# Tuning a minibinder against an Actinomadura protein

A tryptophan sits on a β-strand among valines and leucines, a short way from an edge strand that a binder can pair with. That patch belongs to the target of this design run, a mannitol dehydrogenase C-terminal domain-containing protein from Actinomadura. The sequence used may be just one domain of it.

Target sequence: MAGEPPEEVRGIAAAAVGTADLDRAVADADLIVLSAGEGKVAEVARHLVPGLAARRGRPLDVWVVGNADCARRVRGALAGTAEARGTALPPLGVAGAVARVAVSRGSWHEPGVPEFVGDAARRLDVDALPLRLAPPALPGVHTTREFGARLREKLFVFNTGHAFTAYLGWLRGHRTIDTAIRDPFVRPVVTGALLAARRAVLAAYPCLCPGAPWTRRTR

Starting binder sequence: KIKILFVFNFSDEEFVFELDSENGEGFFIILLLIIFIQESEDFKGNEEIRKRLIEFIEEILKKHKDDFSEEQIEFLRKILDFLKGKS

Computed backbone of the complex, before any changes:
Amino acid sequence: MAGEPPEEVRGIAAAAVGTADLDRAVADADLIVLSAGEGKVAEVARHLVPGLAARRGRPLDVWVVGNADCARRVRGALAGTAEARGTALPPLGVAGAVARVAVSRGSWHEPGVPEFVGDAARRLDVDALPLRLAPPALPGVHTTREFGARLREKLFVFNTGHAFTAYLGWLRGHRTIDTAIRDPFVRPVVTGALLAARRAVLAAYPCLCPGAPWTRRTR
Amino acid sequence: KIKILFVFNFSDEEFVFELDSENGEGFFIILLLIIFIQESEDFKGNEEIRKRLIEFIEEILKKHKDDFSEEQIEFLRKILDFLKGKS
């Protein structure tokens, strides 16, 4: 062969669920990344069952990305659907994953947003405990045995910053978060609230502190 | 090579992206797009999130088009049209 084949990125557009294309993709996947809202994640997971059954026992990890603990819902939905259909599932590592690339504070934030909110713009923390396979080496992806703490850190800090900016902006007459965060009254209050939220999370979960003895020992 | 299947929902529809990569290139671009789409839906009516997602997709179409298949580009254009129809 004269050269390396190019990287291939393929999509299956808004296809009807239960299609043979979806089942084949699920049967052939080395990893599934599932992302859906807490109210919809079980329904989305249910559609994976035919393809999972077609794996004939080959194990697979499923990373469930979200701001809530959706992994338990996915595990329940997969097990319940497989039982109702009389099908066997392969060994599955259904692991929660928390992205630190939230829209309101990632690469899109205005200058002056506190660094701890925006500085980890490309990070995914995956729960190590339920995994069945060695995770692939993907830049910015980290496994953690402290998933509950990481999830609470993300939810508390994200919700605090977003809610404060929206509420204070509304009180100051702003219609968008972009204009609200530029208000010289709103920005210092939001910044202070985010710093206080981070301090509260680190006090509740010392394992998240940079340089803590247990974080250094995990290397 | 690793075959990563992204499964997500948007506007009561389900979408699947298949990434076939040696080094995980494109992983975070796809993940970022999915998160933006879903955050936009969760905060429906939030003009700033909609604006930022439009800018992100437009940047992909302008500077990163070669990292995506034509099918994926068409999907991005459909999302962009949907978001702009609300402007």

The structures and outcomes described here were all computed, and none was measured in a lab.

In the starting model, the 87-residue binder paired its first strand with the target's L31–S35 strand through backbone hydrogen bonds. Its second strand ran alongside, and its first helix placed F27 against the tryptophan, target W63. Each round applied script-chosen mutations to the best design so far, called the template, and compared the result with it.

## Round 1: F6V and Q72R

With F6V and Q72R together, the design ranked far worse. Binder position 6, on the first strand, still touched target V33, though with a smaller side chain. In the third helix, Q72 had hydrogen-bonded to the backbone of target R10 and rested against G11, whereas arginine found no steady partner. The pose moved, and binder F27 lost target L124. Either mutation could have been responsible.

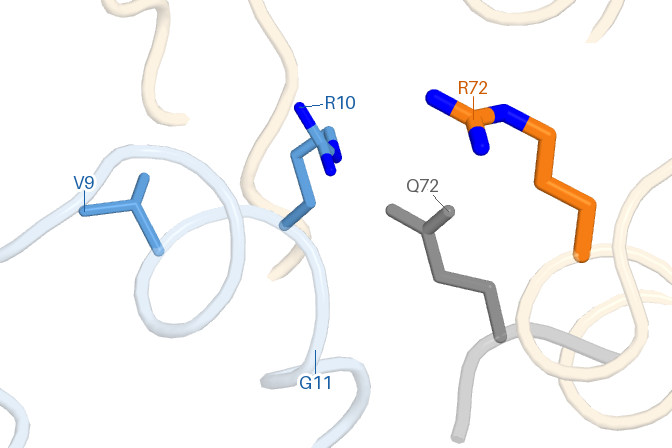
Q72R near target V9, R10 and G11, with the old side chain in gray, the new one in orange and target residues in blue. Dashes in these pictures mark polar contacts in a single prediction; only those that persist from model to model count as bonds in the text.

## Round 2: F6H

Predicted binding was far weaker with F6H. The phenylalanine had lain against target V33, and the histidine variant yielded no reliable pose, so its contacts could not be read. A polar ring may be a poor match for that hydrophobic spot.

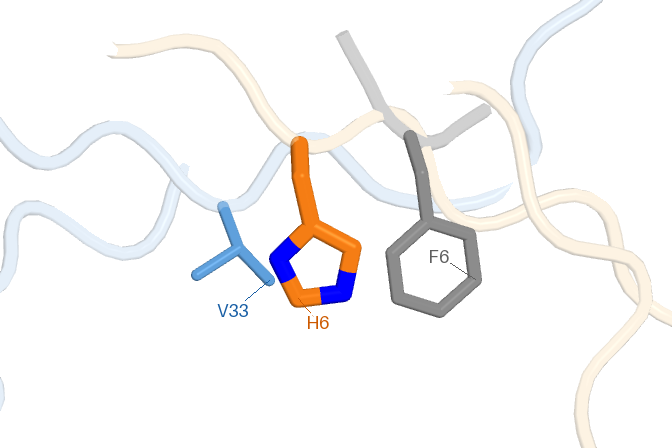
F6H beside target V33.

## Round 3: V7T

V7T left the ranking essentially unchanged, and the template stayed. Threonine kept the first strand's backbone hydrogen bonds to target V33 and S35, while its side chain traded target L48 for L34 and V44. Both valine and threonine are β-branched and suit a strand, which may explain the tolerance.

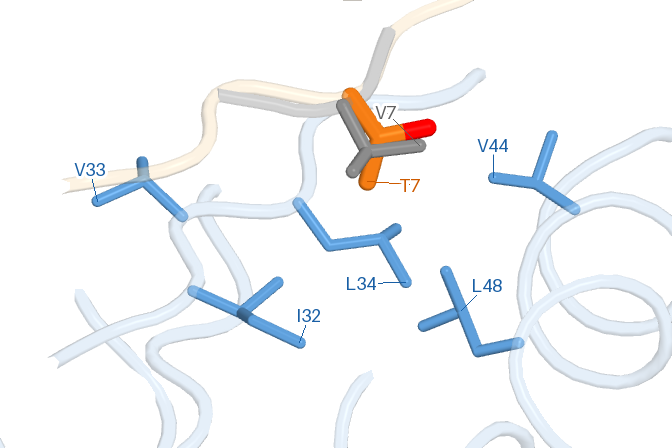
V7T among target V33, L34, V44 and L48.

## Round 4: F28M and E74A

The pair F28M and E74A ranked better and became the template. In the first helix, F28 had spread across target R122–L124 and P139–V141. Methionine touched only R122 and G140, and in the shifted pose binder L32 also reached R122. Position 74, in the third helix, had no steady target contact before or after. A flexible methionine may have let the first helix settle differently, but the contacts do not clearly explain the gain, and neither mutation was tested alone.

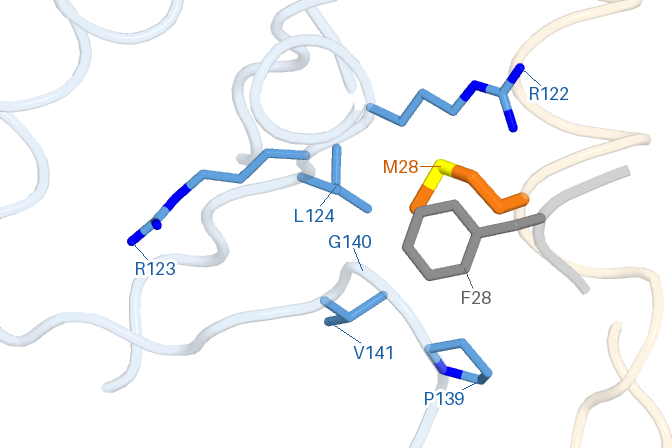
F28M beside target R122–L124 and P139–V141.

## Round 5: I4Q, V16Y and M28F

Combining I4Q, V16Y and M28F was computed to be strongly unfavorable. On the first strand, I4 had nestled against target L31 and L138, which glutamine only grazed. On the second strand, tyrosine made fuller contact with target L22 than V16 had. The restored F28 regained most of its broad footprint, while binder L32 lost target R122. Putting a polar amide between two leucines was a plausible cost, although the three effects could not be separated.

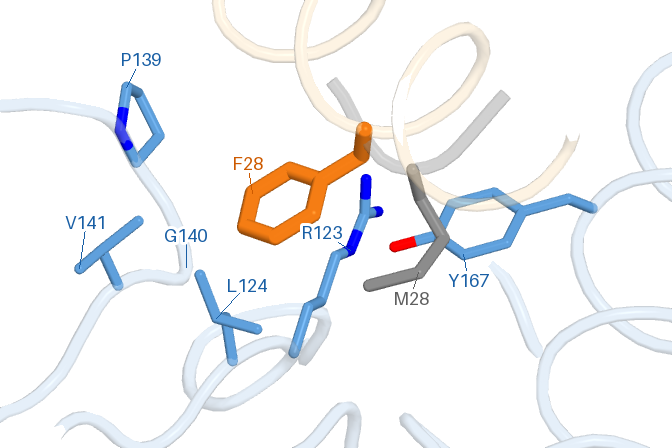
M28F near target R123, L124 and P139–V141, with the old binder laid onto the new pose.

## Round 6: F17Y

F17Y made no real difference to predicted binding and was not kept. In this template, the second-strand phenylalanine had no steady target contact, and tyrosine merely brushed target I12. The added hydroxyl apparently had little to gain or disturb.

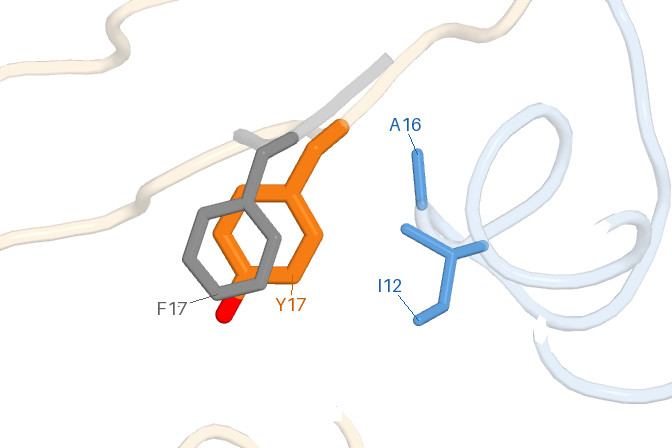
F17Y near target I12 and A16.

## Round 7: E14V

Predicted binding was stronger with E14V, which was carried forward. The second-strand glutamate had touched target V44 and hydrogen-bonded to H47, but it also sat close to the negative charge of target E43. Valine kept the V44 contact and gave up both the hydrogen bond and the charge clash. Relief of that repulsion, together with a nonpolar side chain well suited to a strand, probably outweighed the lost bond.

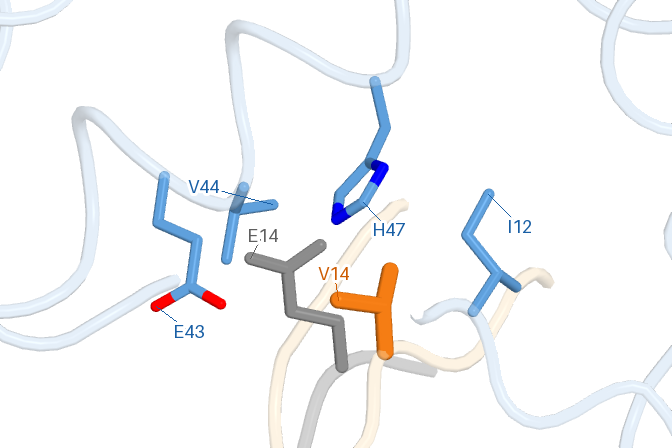
E14V beside target E43, V44 and H47.

## Round 8: F6H

On the updated template, F6H ranked worse. This time a pose was available, and histidine touched target V33 just as phenylalanine had. The binder shifted, however, and its Q38 lost a hydrogen bond to target S35. Two tests of this mutation on different templates suggested that the position prefers a nonpolar ring to a polar one.

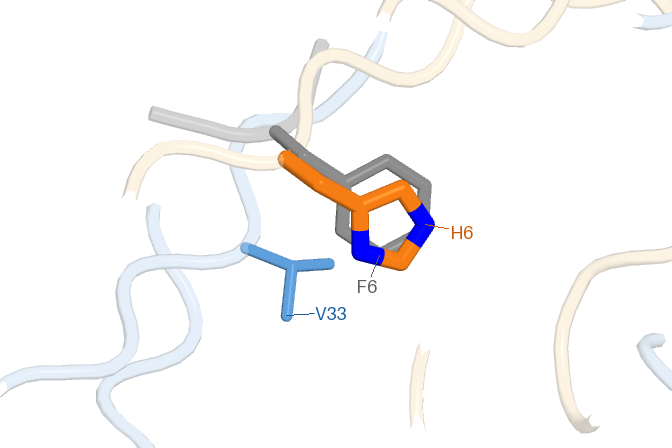
F6H against target V33.

## Round 9: N23M, F27K and R52V

The design carrying N23M, F27K and R52V ranked far worse. Binder F27 had filled the hydrophobic patch formed by target V33, W63, L124, L138 and V141, and lysine made no steady contact there. Neighboring binder L31 also lost target L124. In the loop before the first helix, M23 picked up target L138, while in the second helix V52 touched target V103 in place of arginine's salt bridge to E115. Replacing a well-packed aromatic with a charge was the likeliest cause, though it was not isolated.

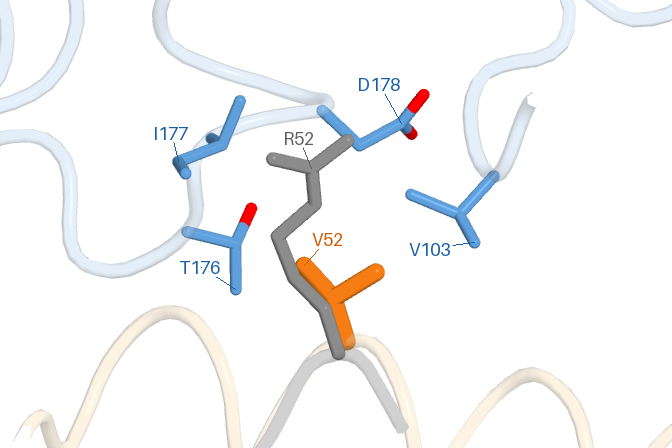
R52V near target V103 and T176–D178, with the old binder laid onto the new pose.

## Round 10: N23Y and I49R

N23Y with I49R was computed to be roughly neutral, so the template stood. Like asparagine, the loop tyrosine only skimmed target A137 and P139. Position 49, in the second helix, had no steady target contact as either residue. Both seemed peripheral to the interface.

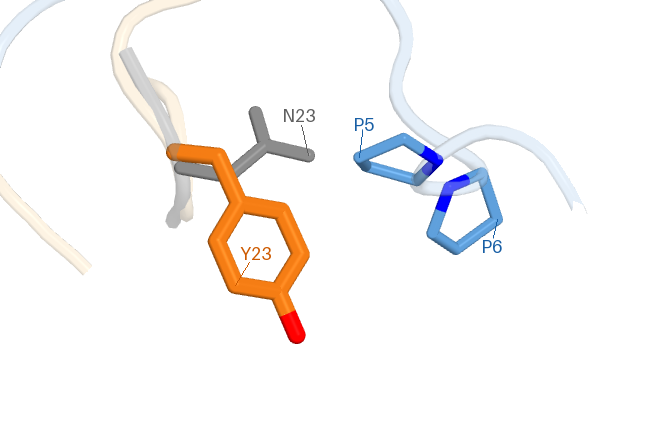
N23Y with target P5 and P6.

## Round 11: L5V

After L5V, predicted binding stayed about level, and the mutation was not adopted. On the first strand, leucine had touched target A25, V26 and I32. Valine touched A25 and A29, and the backbone hydrogen bonds to target L31 and V33 survived. This suggested that strand pairing mattered more here than the leucine's reach.

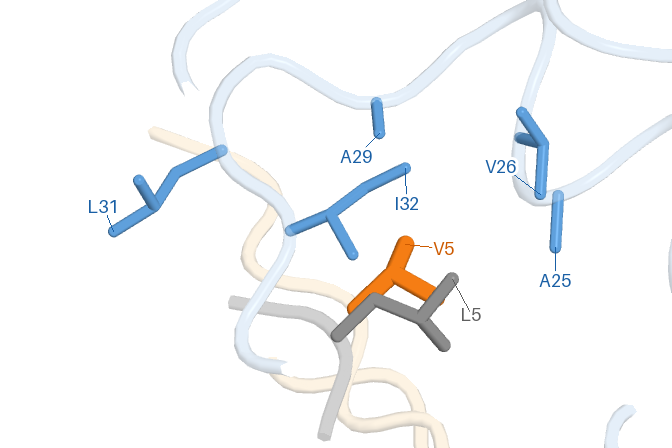
L5V among target A25, V26, A29 and I32.

## Round 12: L5A, I29D and R77Y

Together, L5A, I29D and R77Y were computed to be favorable and formed the new template. Alanine kept the strand pairing and the contact with target A25. In the first helix, I29 had lacked a steady partner, whereas aspartate formed a salt bridge with target R122. Position 77, in the third helix, made no steady target contact either way.

In the new pose, binder V7 and V16 both reached target L22, and binder L31 reached target V65. The salt bridge may have helped, as may a closer fit around the small alanine, but the credit belonged to the set.

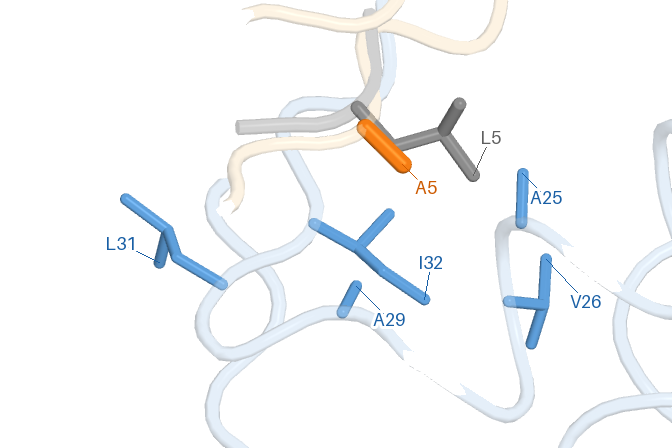
L5A among target A25, V26, A29 and I32.

## Round 13: I34A

I34A weakened predicted binding. This first-helix isoleucine had only grazed target S35, and the alanine variant even gained a backbone hydrogen bond to it. Elsewhere, binder F8 lost its contact with S35, binder Q38 lost its bond to that serine's backbone, and binder V7 lost target L22. The isoleucine may have helped brace the helix and strand in position, despite its slight direct contact.

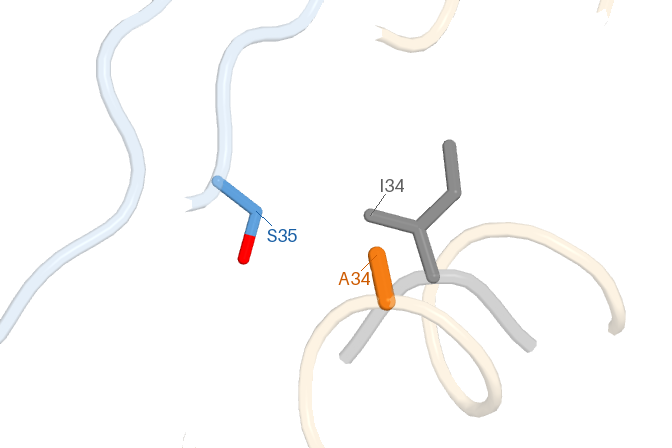
I34A beside target S35, with the old binder laid onto the new pose.

## Round 14: N9E and I34A

Pairing N9E with I34A also ranked worse than the template. At the end of the first strand, N9 had touched target A36 and V44. Glutamate touched K40 and V44 without forming a salt bridge to the lysine, and A34 stayed in glancing contact with target S35. Binder Q38 again lost its bond to the S35 backbone, and the bridge from binder D29 to target R122 disappeared. Since I34A was unfavorable alone, the effect of N9E remained unclear.

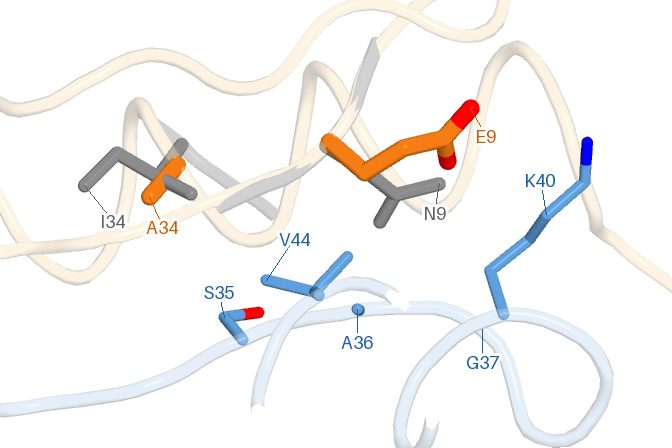
N9E and I34A near target S35, A36, K40 and V44.

## Round 15: I2K and I34A

The combination of I2K and I34A was computed to be unfavorable. At the start of the first strand, I2 had touched target D30 and P136. Lysine kept only D30, with no salt bridge, while A34 made a backbone hydrogen bond to target S35. Binder F27 slipped away from target W63 and L124. The lysine did not rescue I34A, and its own effect could not be judged.

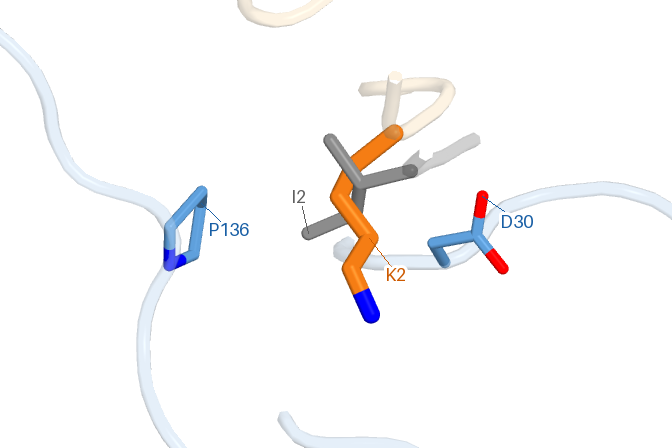
I2K near target D30 and P136.

## Round 16: F8L

With F8L, predicted binding was weaker. The first-strand phenylalanine had rested on target S35, which leucine scarcely reached. Binder Q38 lost its hydrogen bond to the S35 backbone, and binder A5 lost target A25. New contacts from binder N9 to target G37 and K40 did not compensate. The broad ring probably helped hold the arrangement around the serine.

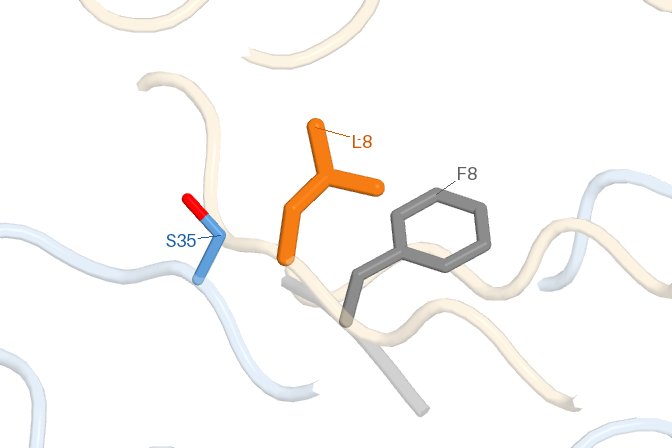
F8L beside target S35.

## Round 17: L32E

L32E ranked about the same as the template and was left out. The first-helix leucine had lain against target V101 and R122. Glutamate kept V101 and formed salt bridges with target R105 and R122. Those bridges may have been offset by lost hydrophobic packing and the cost of pulling charges out of water.

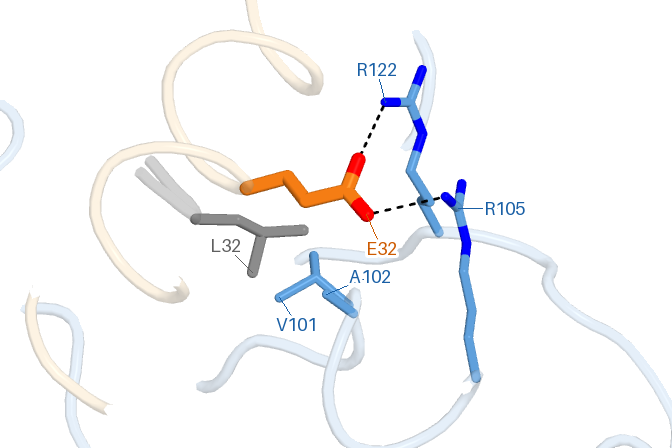
L32E among target V101, R105 and R122.

## The resulting design

The best design was the template from round 12, carrying L5A, E14V, F28M, I29D, E74A and R77Y. It ranked far better than the starting binder, and its interface was predicted with confidence.

Final binder sequence: KIKIAFVFNFSDEVFVFELDSENGEGFMDILLLIIFIQESEDFKGNEEIRKRLIEFIEEILKKHKDDFSEEQIAFLYKILDFLKGKS

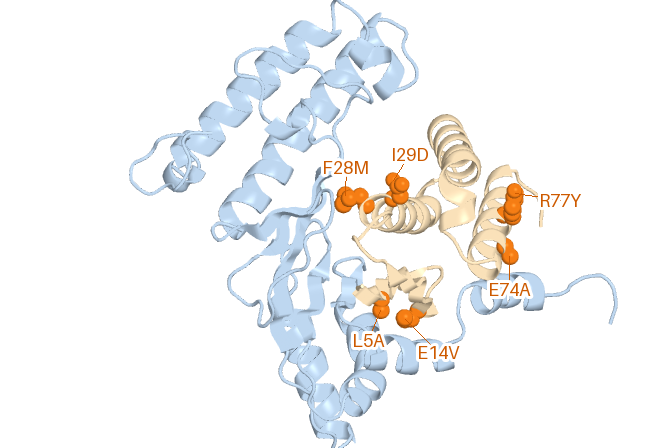
The whole final complex, with the target in pale blue, the binder in pale orange and the side chains that differ from the start as orange spheres.

## What this target wants from a binder

The predictions favored a binder strand paired along target D30–S35, with phenylalanines at binder positions 6 and 8 facing target V33 and S35. Binder Q38 hydrogen-bonded to that serine, and a bulky I34 was preferred to alanine nearby. Position 5 tolerated smaller side chains, and position 7 accepted valine or threonine. On the second strand, position 14 did better with a nonpolar valine than with an acid next to target E43.

The best model also kept I4 against target L31 and L138, and F27 in the hydrophobic patch around target W63. Binder M28, D29 and L32 gathered around target R122, combining nonpolar packing with a salt bridge. Support for positions 4 and 27–29 came from combined mutations, so it was less certain.

The predictions argued against histidine at position 6, against trimming positions 8 or 34 and, more tentatively, against polar or charged residues at 4 and 27. Extra salt bridges from position 32 brought no computed benefit.